# Reviewing a minibinder against a Nanoarchaeota DUF371 domain-containing protein

Target sequence: MKLVIKAKGNKLIKATHKSTLELTKDNYLTERGDCIIGISANYSVKDLPEDLKDHLLNEGKIKIVIKVDDLIDDIIAYGSRKLLLTNDRSIVIRKSNYIDDRTLAINSNKSAIDIDRELIERLKNEREMEFIIYY

Starting binder sequence: SEEERERLKRLREELREFMKEAEERIKRLPPKAKKELSKLFEKFKKSNPGPLKLVEKGEIPLGELNMLMDDIDEFEVEFKEKLKKLSQ

Backbone model:
């Protein structure tokens, strides 16, 4: 099964956070949002389809593929029975096991800083992104 | 709101426990690791906004609180990774 989430780059994206990666529905970010890799996302964790929410709440593994133009990166992460999935603005991936209401998955092998820098540069030039969750 | 105040109270308690646990872990380290991780911990404590923001009285905007909690998590990830490397 897969879910395709769409988002946009922005010139203020830094993508330097060492434990966290975030998409937001907001159409803006500030210099302090160093975990954000995409804005104007069409999904938050609240919006996820029920079969994906069930997979995550049963501690299921997911693969995330990030595509920008011809560039691809990927992430492996895991659900948890403790996930809330109630936030209506954001999706967050964590290297740790810290969970808040934005958290999609934990124990990730990558955070914002680990994403291919050429891909991030494209996002800083306001290119569009696909964030594809395989489950 | 009352929900936001209760969440903030819980987060303050979590921060106190996190800080206490980090300090205790550092105390038990061999001298070289203790020195390096103490430097990392002191830098984190002095960051702005940092953990001191949570102990202040008053309300914190939710967006700022989320960023602070993400940065606390980042410190713990860095701490664990550095500790693993030093224990080779």
């Amino acid at each position: 099964m897969k879910l395709v989430i769409k988002a946009k780059g922005n010139k203020l994206i830094k993508a330097t956070h060492k434990s966290t990666l975030e998409l937001t529905k907001d159409n803006y970010l500030t210099e302090r949002g160093d975990c954000i890799i995409g804005i104007s996302a069409n999904y938050s964790v609240k919006d996820l389809p029920e079969d994906l929410k069930d997979h995550l709440l049963n501690e299921g593994k997911i693969k995330i593929v990030i595509k920008v133009d011809d560039l691809i990166d990927d992430i492996i992460a895991y659900g948890s029975r403790k996930l809330l999935l109630t936030n209506d603005r954001s999706i967050v991936i964590r290297k740790s096991n810290y969970i808040d209401d934005r958290t999609l998955a934990i124990n990730s092998n990558k955070s914002a800083i680990d994403i291919d820098r050429e891909l991030i540069e494209r996002l800083k030039n306001e290119r569009e992104m696909e964030f594809i969750i395989y489950y | 709101s009352e929900e936001e105040r209760e969440r903030l109270k819980r987060l303050r308690e979590e921060l106190r426990e996190f800080m206490k646990e980090a300090e205790e872990r550092i105390k038990r380290l061999p001298p070289k690791a203790k020195k390096e991780l103490s430097k990392l911990f002191e830098k984190f404590k002095k960051s702005n906004p940092g953990p001191l923001k949570l102990v202040e009285k008053g309300e914190i905007p939710l967006g700022e609180l989320n960023m602070l909690m993400d940065d606390i998590d980042e410190f713990e990830v860095e701490f664990k990774e550095k500790l693993k490397k030093l224990s080779q």

The target is a DUF371 domain-containing protein from Nanoarchaeota, and the binder is a helical miniprotein of 88 residues. The site consists mostly of target loops, which carry His17, Lys18, Ser19, Arg32, Asp34, Ser96, Tyr98 and Arg102, while strands supply Glu22 and Arg94. The starting binder meets this polar surface mainly with its third helix. All structures and outcomes here are computed predictions, and none comes from a binding experiment.

1. Replacing binder Glu74 with Phe, on helix 3, makes a design that ranks far lower than the start. The glutamate lies against target His17 and Lys18 and hydrogen bonds to the Lys18 backbone, while its own backbone bonds to Ser19. With phenylalanine there is no reliable model of the complex, perhaps because the ring cannot supply the side-chain hydrogen bond.

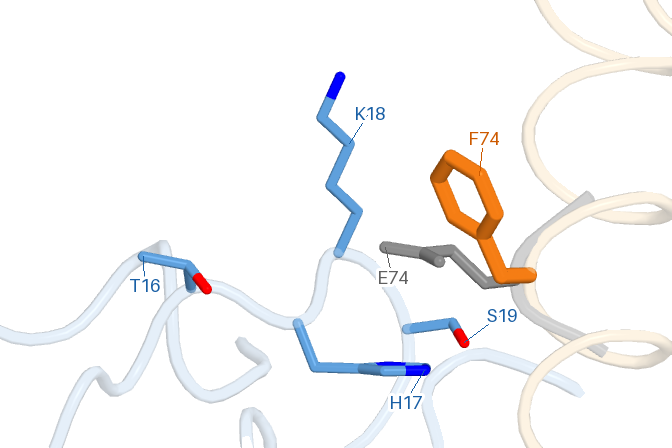
Glu74 to Phe beside target Thr16, His17, Lys18 and Ser19, with the old side chain gray, the new one orange and target residues blue. Each close-up shows one of several predicted models, with close polar atoms joined by dashes; the text goes by what most predictions agree on, which may be fewer bonds.

2. Binder Glu64 to Asp, earlier on helix 3, leaves the ranking about level. The glutamate has no persistent contact with the target, whereas the aspartate forms a salt bridge with target Arg32. That pairing brings no evident benefit, and the start remains the running best.

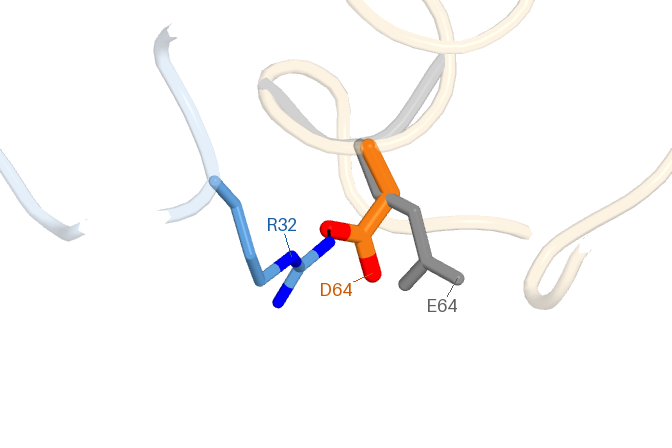
Glu64 to Asp, with target Arg32.

3. Binder Met67 to Arg, on helix 3, is predicted to improve binding and is carried forward. Both side chains rest against target Arg32, although arginine brings a like charge close to it. Elsewhere, binder Asn48 gains a hydrogen bond and binder Glu64 a salt bridge to Arg32, and binder Lys43 comes near target Lys18. The fuller engagement of Arg32 may outweigh the repulsion between positive charges.

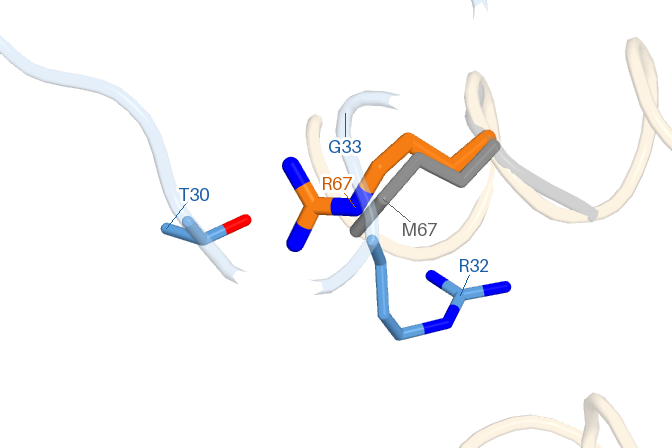
Met67 to Arg, with target Thr30, Arg32 and Gly33.

4. With binder Asp70 to Glu, on helix 3, the design ranks far below the running best. The aspartate forms salt bridges with target Arg94 and Arg102 and bonds through its backbone to His17, close to the target's acidic Glu22 and Asp100. Glutamate keeps the charge, yet the binder can no longer be placed with confidence. The extra methylene probably puts the carboxylate out of position among these charges.

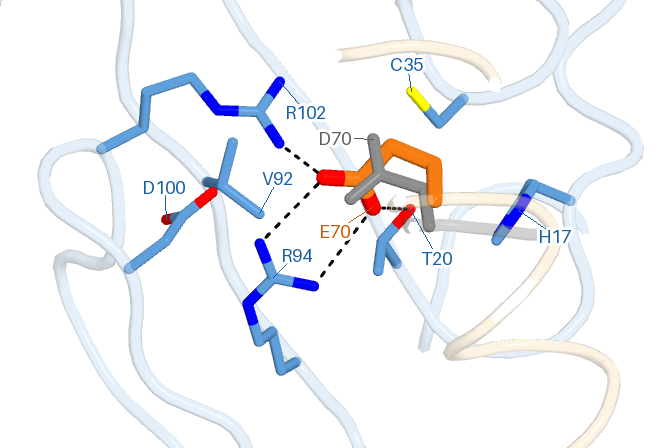
Asp70 to Glu, with target residues including His17, Arg94, Asp100 and Arg102.

5. Binder Glu74 to Ser is predicted to impair binding severely. Serine keeps the backbone hydrogen bond to target Ser19 but gives up the contacts with His17 and Lys18, presumably because it is too short. Binder Glu78 also stops packing against Lys18, and binder Asn48 loses its bond to target Arg32.

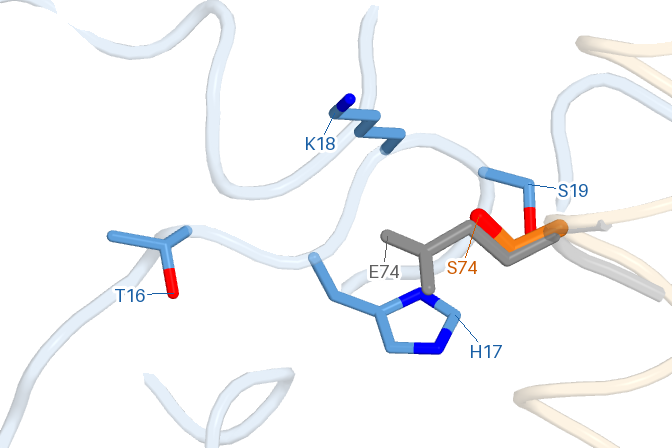
Glu74 to Ser, with target Thr16, His17, Lys18 and Ser19.

6. Changing binder Asp73 to Ala, on helix 3, sends the design much lower in rank. The aspartate hydrogen bonds to target Ser19 and Ser96 and sits against Tyr98. A methyl group cannot make those bonds and offers less surface, which may be why no dependable bound arrangement emerges.

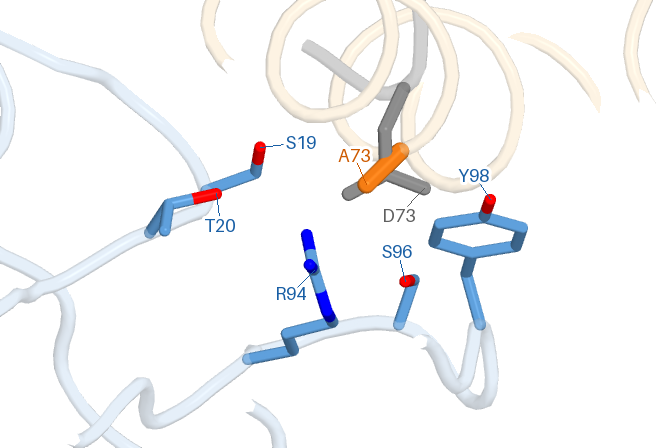
Asp73 to Ala, with target Ser19, Thr20, Arg94, Ser96 and Tyr98.

7. Binder Glu64 to Lys makes little difference to predicted binding. The salt bridge to target Arg32 disappears and the lysine finds no lasting partner, while binder Arg67 gains a salt bridge to target Glu22 and approaches Arg102. Since Glu, Asp and Lys fare alike, the charge at position 64 seems to matter little. The running best keeps Glu64.

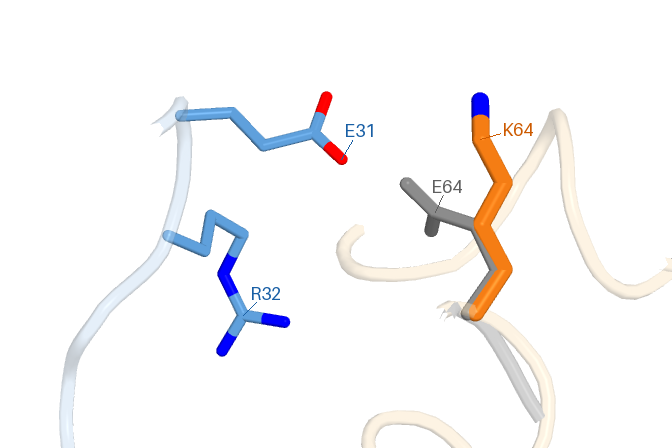
Glu64 to Lys, with target Glu31 and Arg32.

8. Together, binder Asp70 to Leu and Glu74 to Ser rank far lower. The pair removes the carboxylate that meets target Arg94 and Arg102 along with the one at the Lys18 backbone, and the model of the complex becomes unreliable. Ser74 alone already causes a large drop, so the leucine's share cannot be judged here.

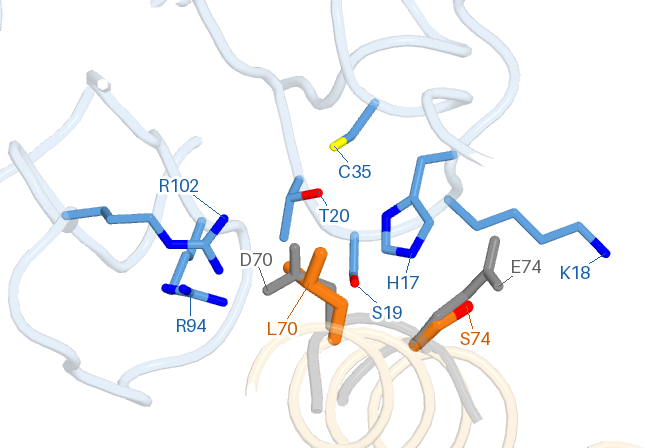
Asp70 to Leu and Glu74 to Ser, with target residues including His17, Lys18, Ser19, Arg94 and Arg102.

9. A large loss of predicted binding follows binder Glu74 to Arg. The arginine still touches target His17, keeps the backbone bond to Ser19 and adds a salt bridge to Asp34, but it loses the packing and hydrogen bond at Lys18. Among other shifts, binder Asp71 and Asn48 lose their hydrogen bonds to target His17 and Arg32, respectively. As with serine, the missing hold on Lys18 is a plausible cause.

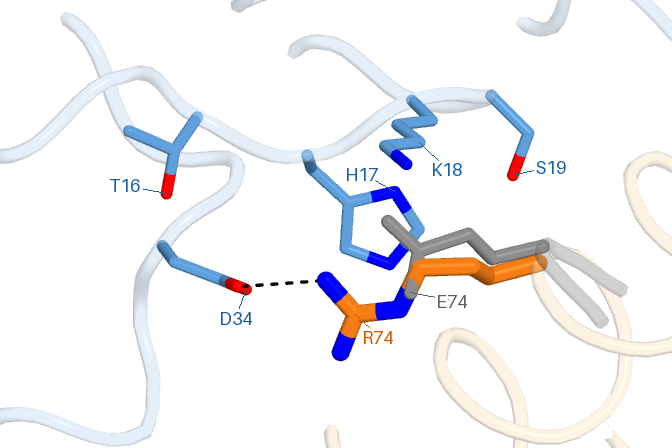
Glu74 to Arg, with target Thr16, His17, Lys18, Ser19 and Asp34.

10. Binder Arg7 to Lys on helix 1 and Pro49 to Lys on helix 2 together rank higher, and both enter the running best. Neither position contacts the target consistently just before or after the change. Binder Arg67 gains a salt bridge to target Glu22 and nears Arg102, but it does the same in design 7 without a rise in rank. The contacts therefore leave the gain unexplained, and neither replacement can be credited alone.

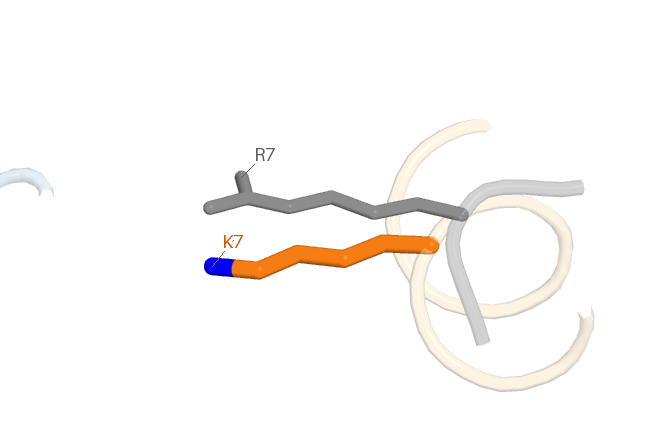
Arg7 to Lys, with no target residue near enough to be drawn.

11. Binder Asp73 to Ser ranks far lower than the new running best. Serine preserves the hydrogen bonds to target Ser19 and Ser96 but no longer lies against Tyr98, and binder Lys43 moves away from target Lys18. Hydrogen bonding alone is apparently insufficient here, and the tyrosine contact, the negative charge or both may be needed.

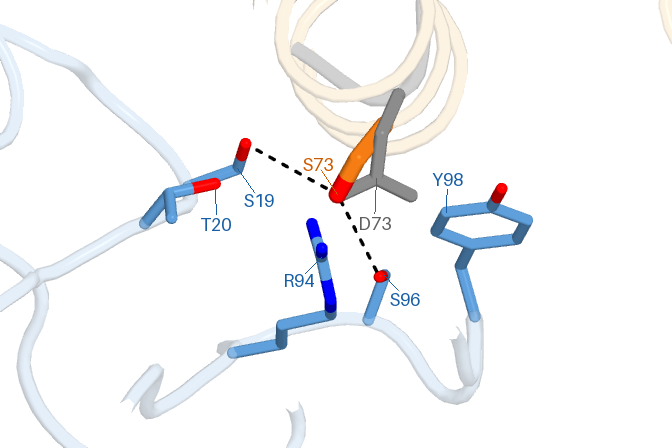
Asp73 to Ser, with target Ser19, Thr20, Arg94, Ser96 and Tyr98.

12. Combining binder Ser47 to Gly, on helix 2, with Asp73 to Ile is predicted to impair binding. Glycine loses a glancing contact with target Arg32, while isoleucine keeps the packing against Tyr98 but cannot bond to Ser19 or Ser96. Read alongside design 11, this suggests that position 73 needs both kinds of contact, though the glycine may also affect the result.

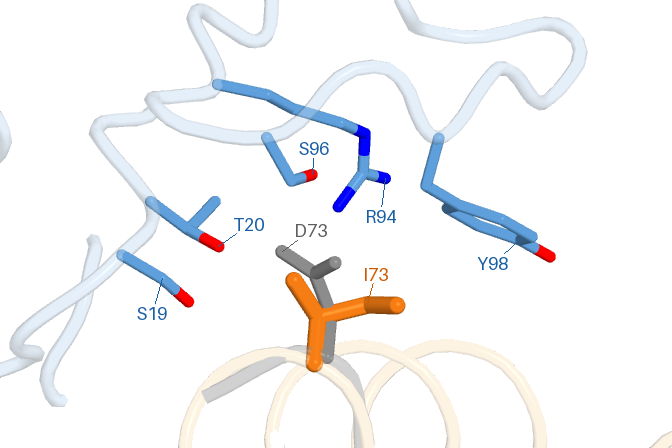
Asp73 to Ile, with target Ser19, Thr20, Arg94, Ser96 and Tyr98.

13. The design with binder Asp70 to Pro ranks much lower, and its placement on the target is uncertain. Proline has no charge to offer target Arg94 and Arg102. It may also distort helix 3, although the glutamate result shows that even a helix-friendly residue can fare as poorly here.

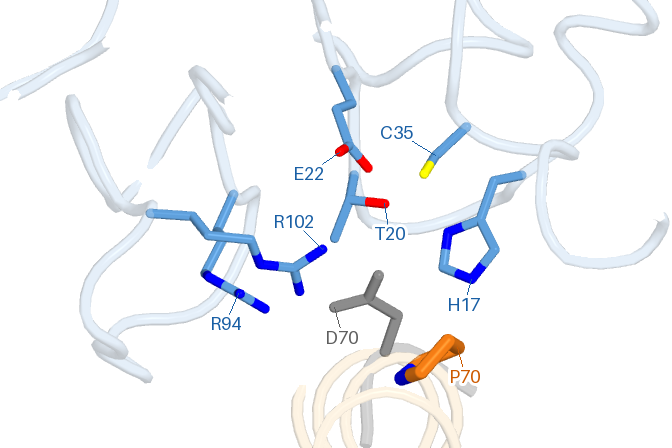
Asp70 to Pro, with target residues including His17, Glu22, Arg94 and Arg102.

14. Predicted binding is essentially unchanged by binder Pro51 to Ala, on helix 2. The proline rests against target Arg32, whereas alanine only grazes it, so this packing appears to contribute little. Pro51 stays.

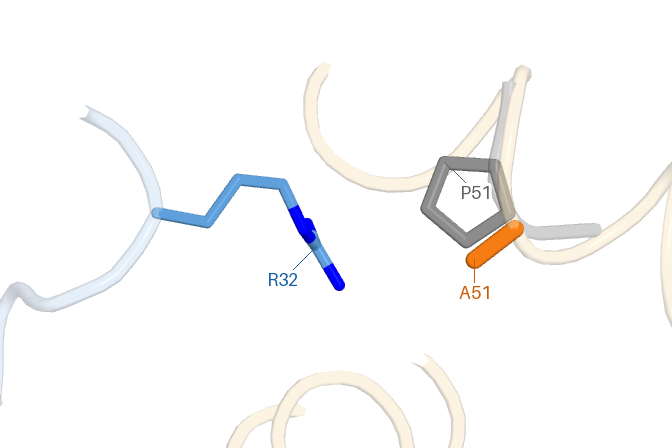
Pro51 to Ala, with target Arg32.

15. Binder Phe18 to Arg, on helix 1, ranks higher and joins the running best. The phenylalanine makes no sustained contact with the target, but the arginine reaches target Tyr98, which binder Met69 and Asp73 already touch. Arginine's long chain and flat, positive end suit an aromatic ring, so added cover for the tyrosine is a likely reason for the gain.

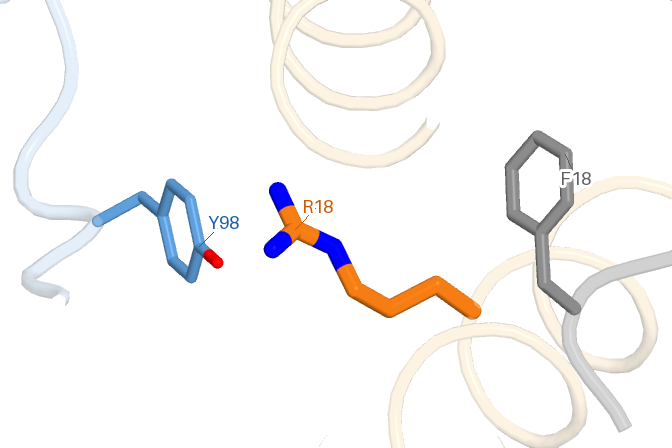
Phe18 to Arg, with target Tyr98.

16. With binder Glu78 to Gln, on helix 3, the rank holds about steady. Glutamine keeps the packing against target Lys18 and drops the salt bridge, which suggests that this charge pairing is dispensable. The replacement is not carried forward.

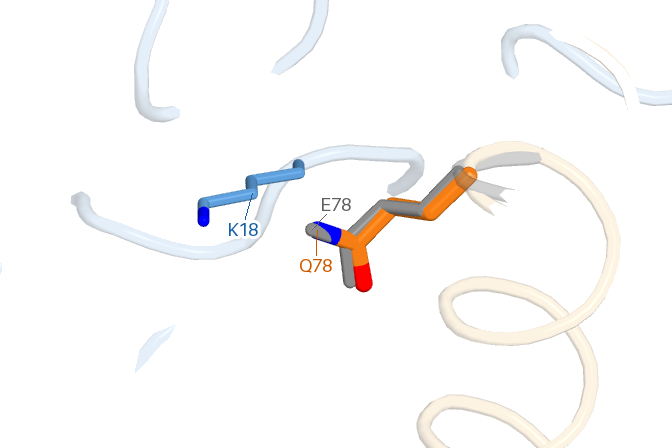
Glu78 to Gln, with target Lys18.

17. Binder Asp70 to Leu, this time alone, is predicted to impair binding greatly. No trustworthy complex is obtained once the salt bridges to target Arg94 and Arg102 are impossible. Leucine is roughly aspartate's shape without its charge, and glutamate has the charge with extra length, so the position seems to demand both charge and short reach.

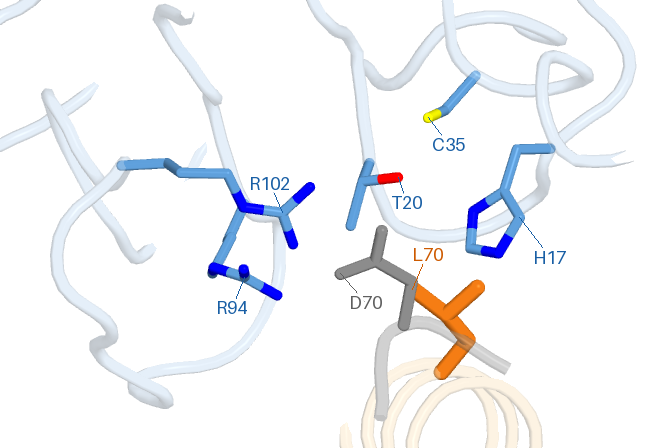
Asp70 to Leu, with target His17, Thr20, Cys35, Arg94 and Arg102.

The best design overall is design 15, which carries Arg7 to Lys, Phe18 to Arg, Pro49 to Lys and Met67 to Arg. It ranks far higher than the start, and its interface is predicted with confidence.

Final binder sequence: SEEEREKLKRLREELRERMKEAEERIKRLPPKAKKELSKLFEKFKKSNKGPLKLVEKGEIPLGELNRLMDDIDEFEVEFKEKLKKLSQ

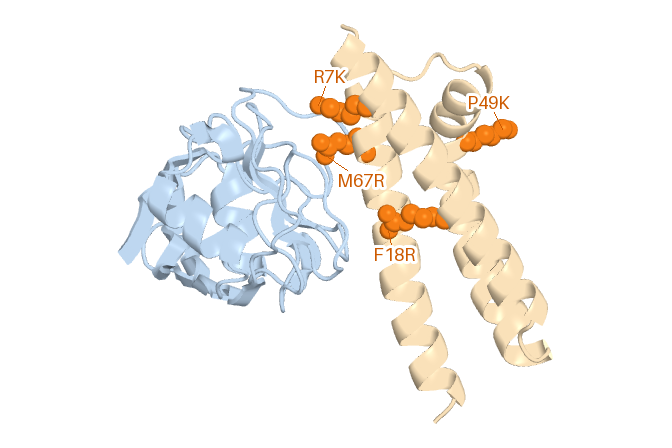
The whole final complex, with the target pale blue, the binder pale orange and the side chains that differ from the start as orange spheres.

The predictions favor a binder that presents Asp70, Asp73 and Glu74 along helix 3. Position 70 needs a short carboxylate for target Arg94 and Arg102. Position 73 does best with aspartate, which bonds to target Ser19 and Ser96 while touching Tyr98. Position 74 does best with glutamate, which lies along target His17 and Lys18 and bonds to the Lys18 backbone.

Around this core, the predictions favor arginine at binder position 18, against target Tyr98, and at position 67, beside target Arg32 and Glu22. Lysines at binder positions 7 and 49 are favored as a pair. Lys7 forms a salt bridge with target Asp101 in the final model, but its own contribution is untested. Binder positions 51, 64 and 78 tolerate the replacements tried, and a salt bridge gained or lost at these margins is a poor guide to rank. The changes to avoid are those in the acidic core, where every replacement tried lowers predicted binding, even one as conservative as Asp70 to Glu.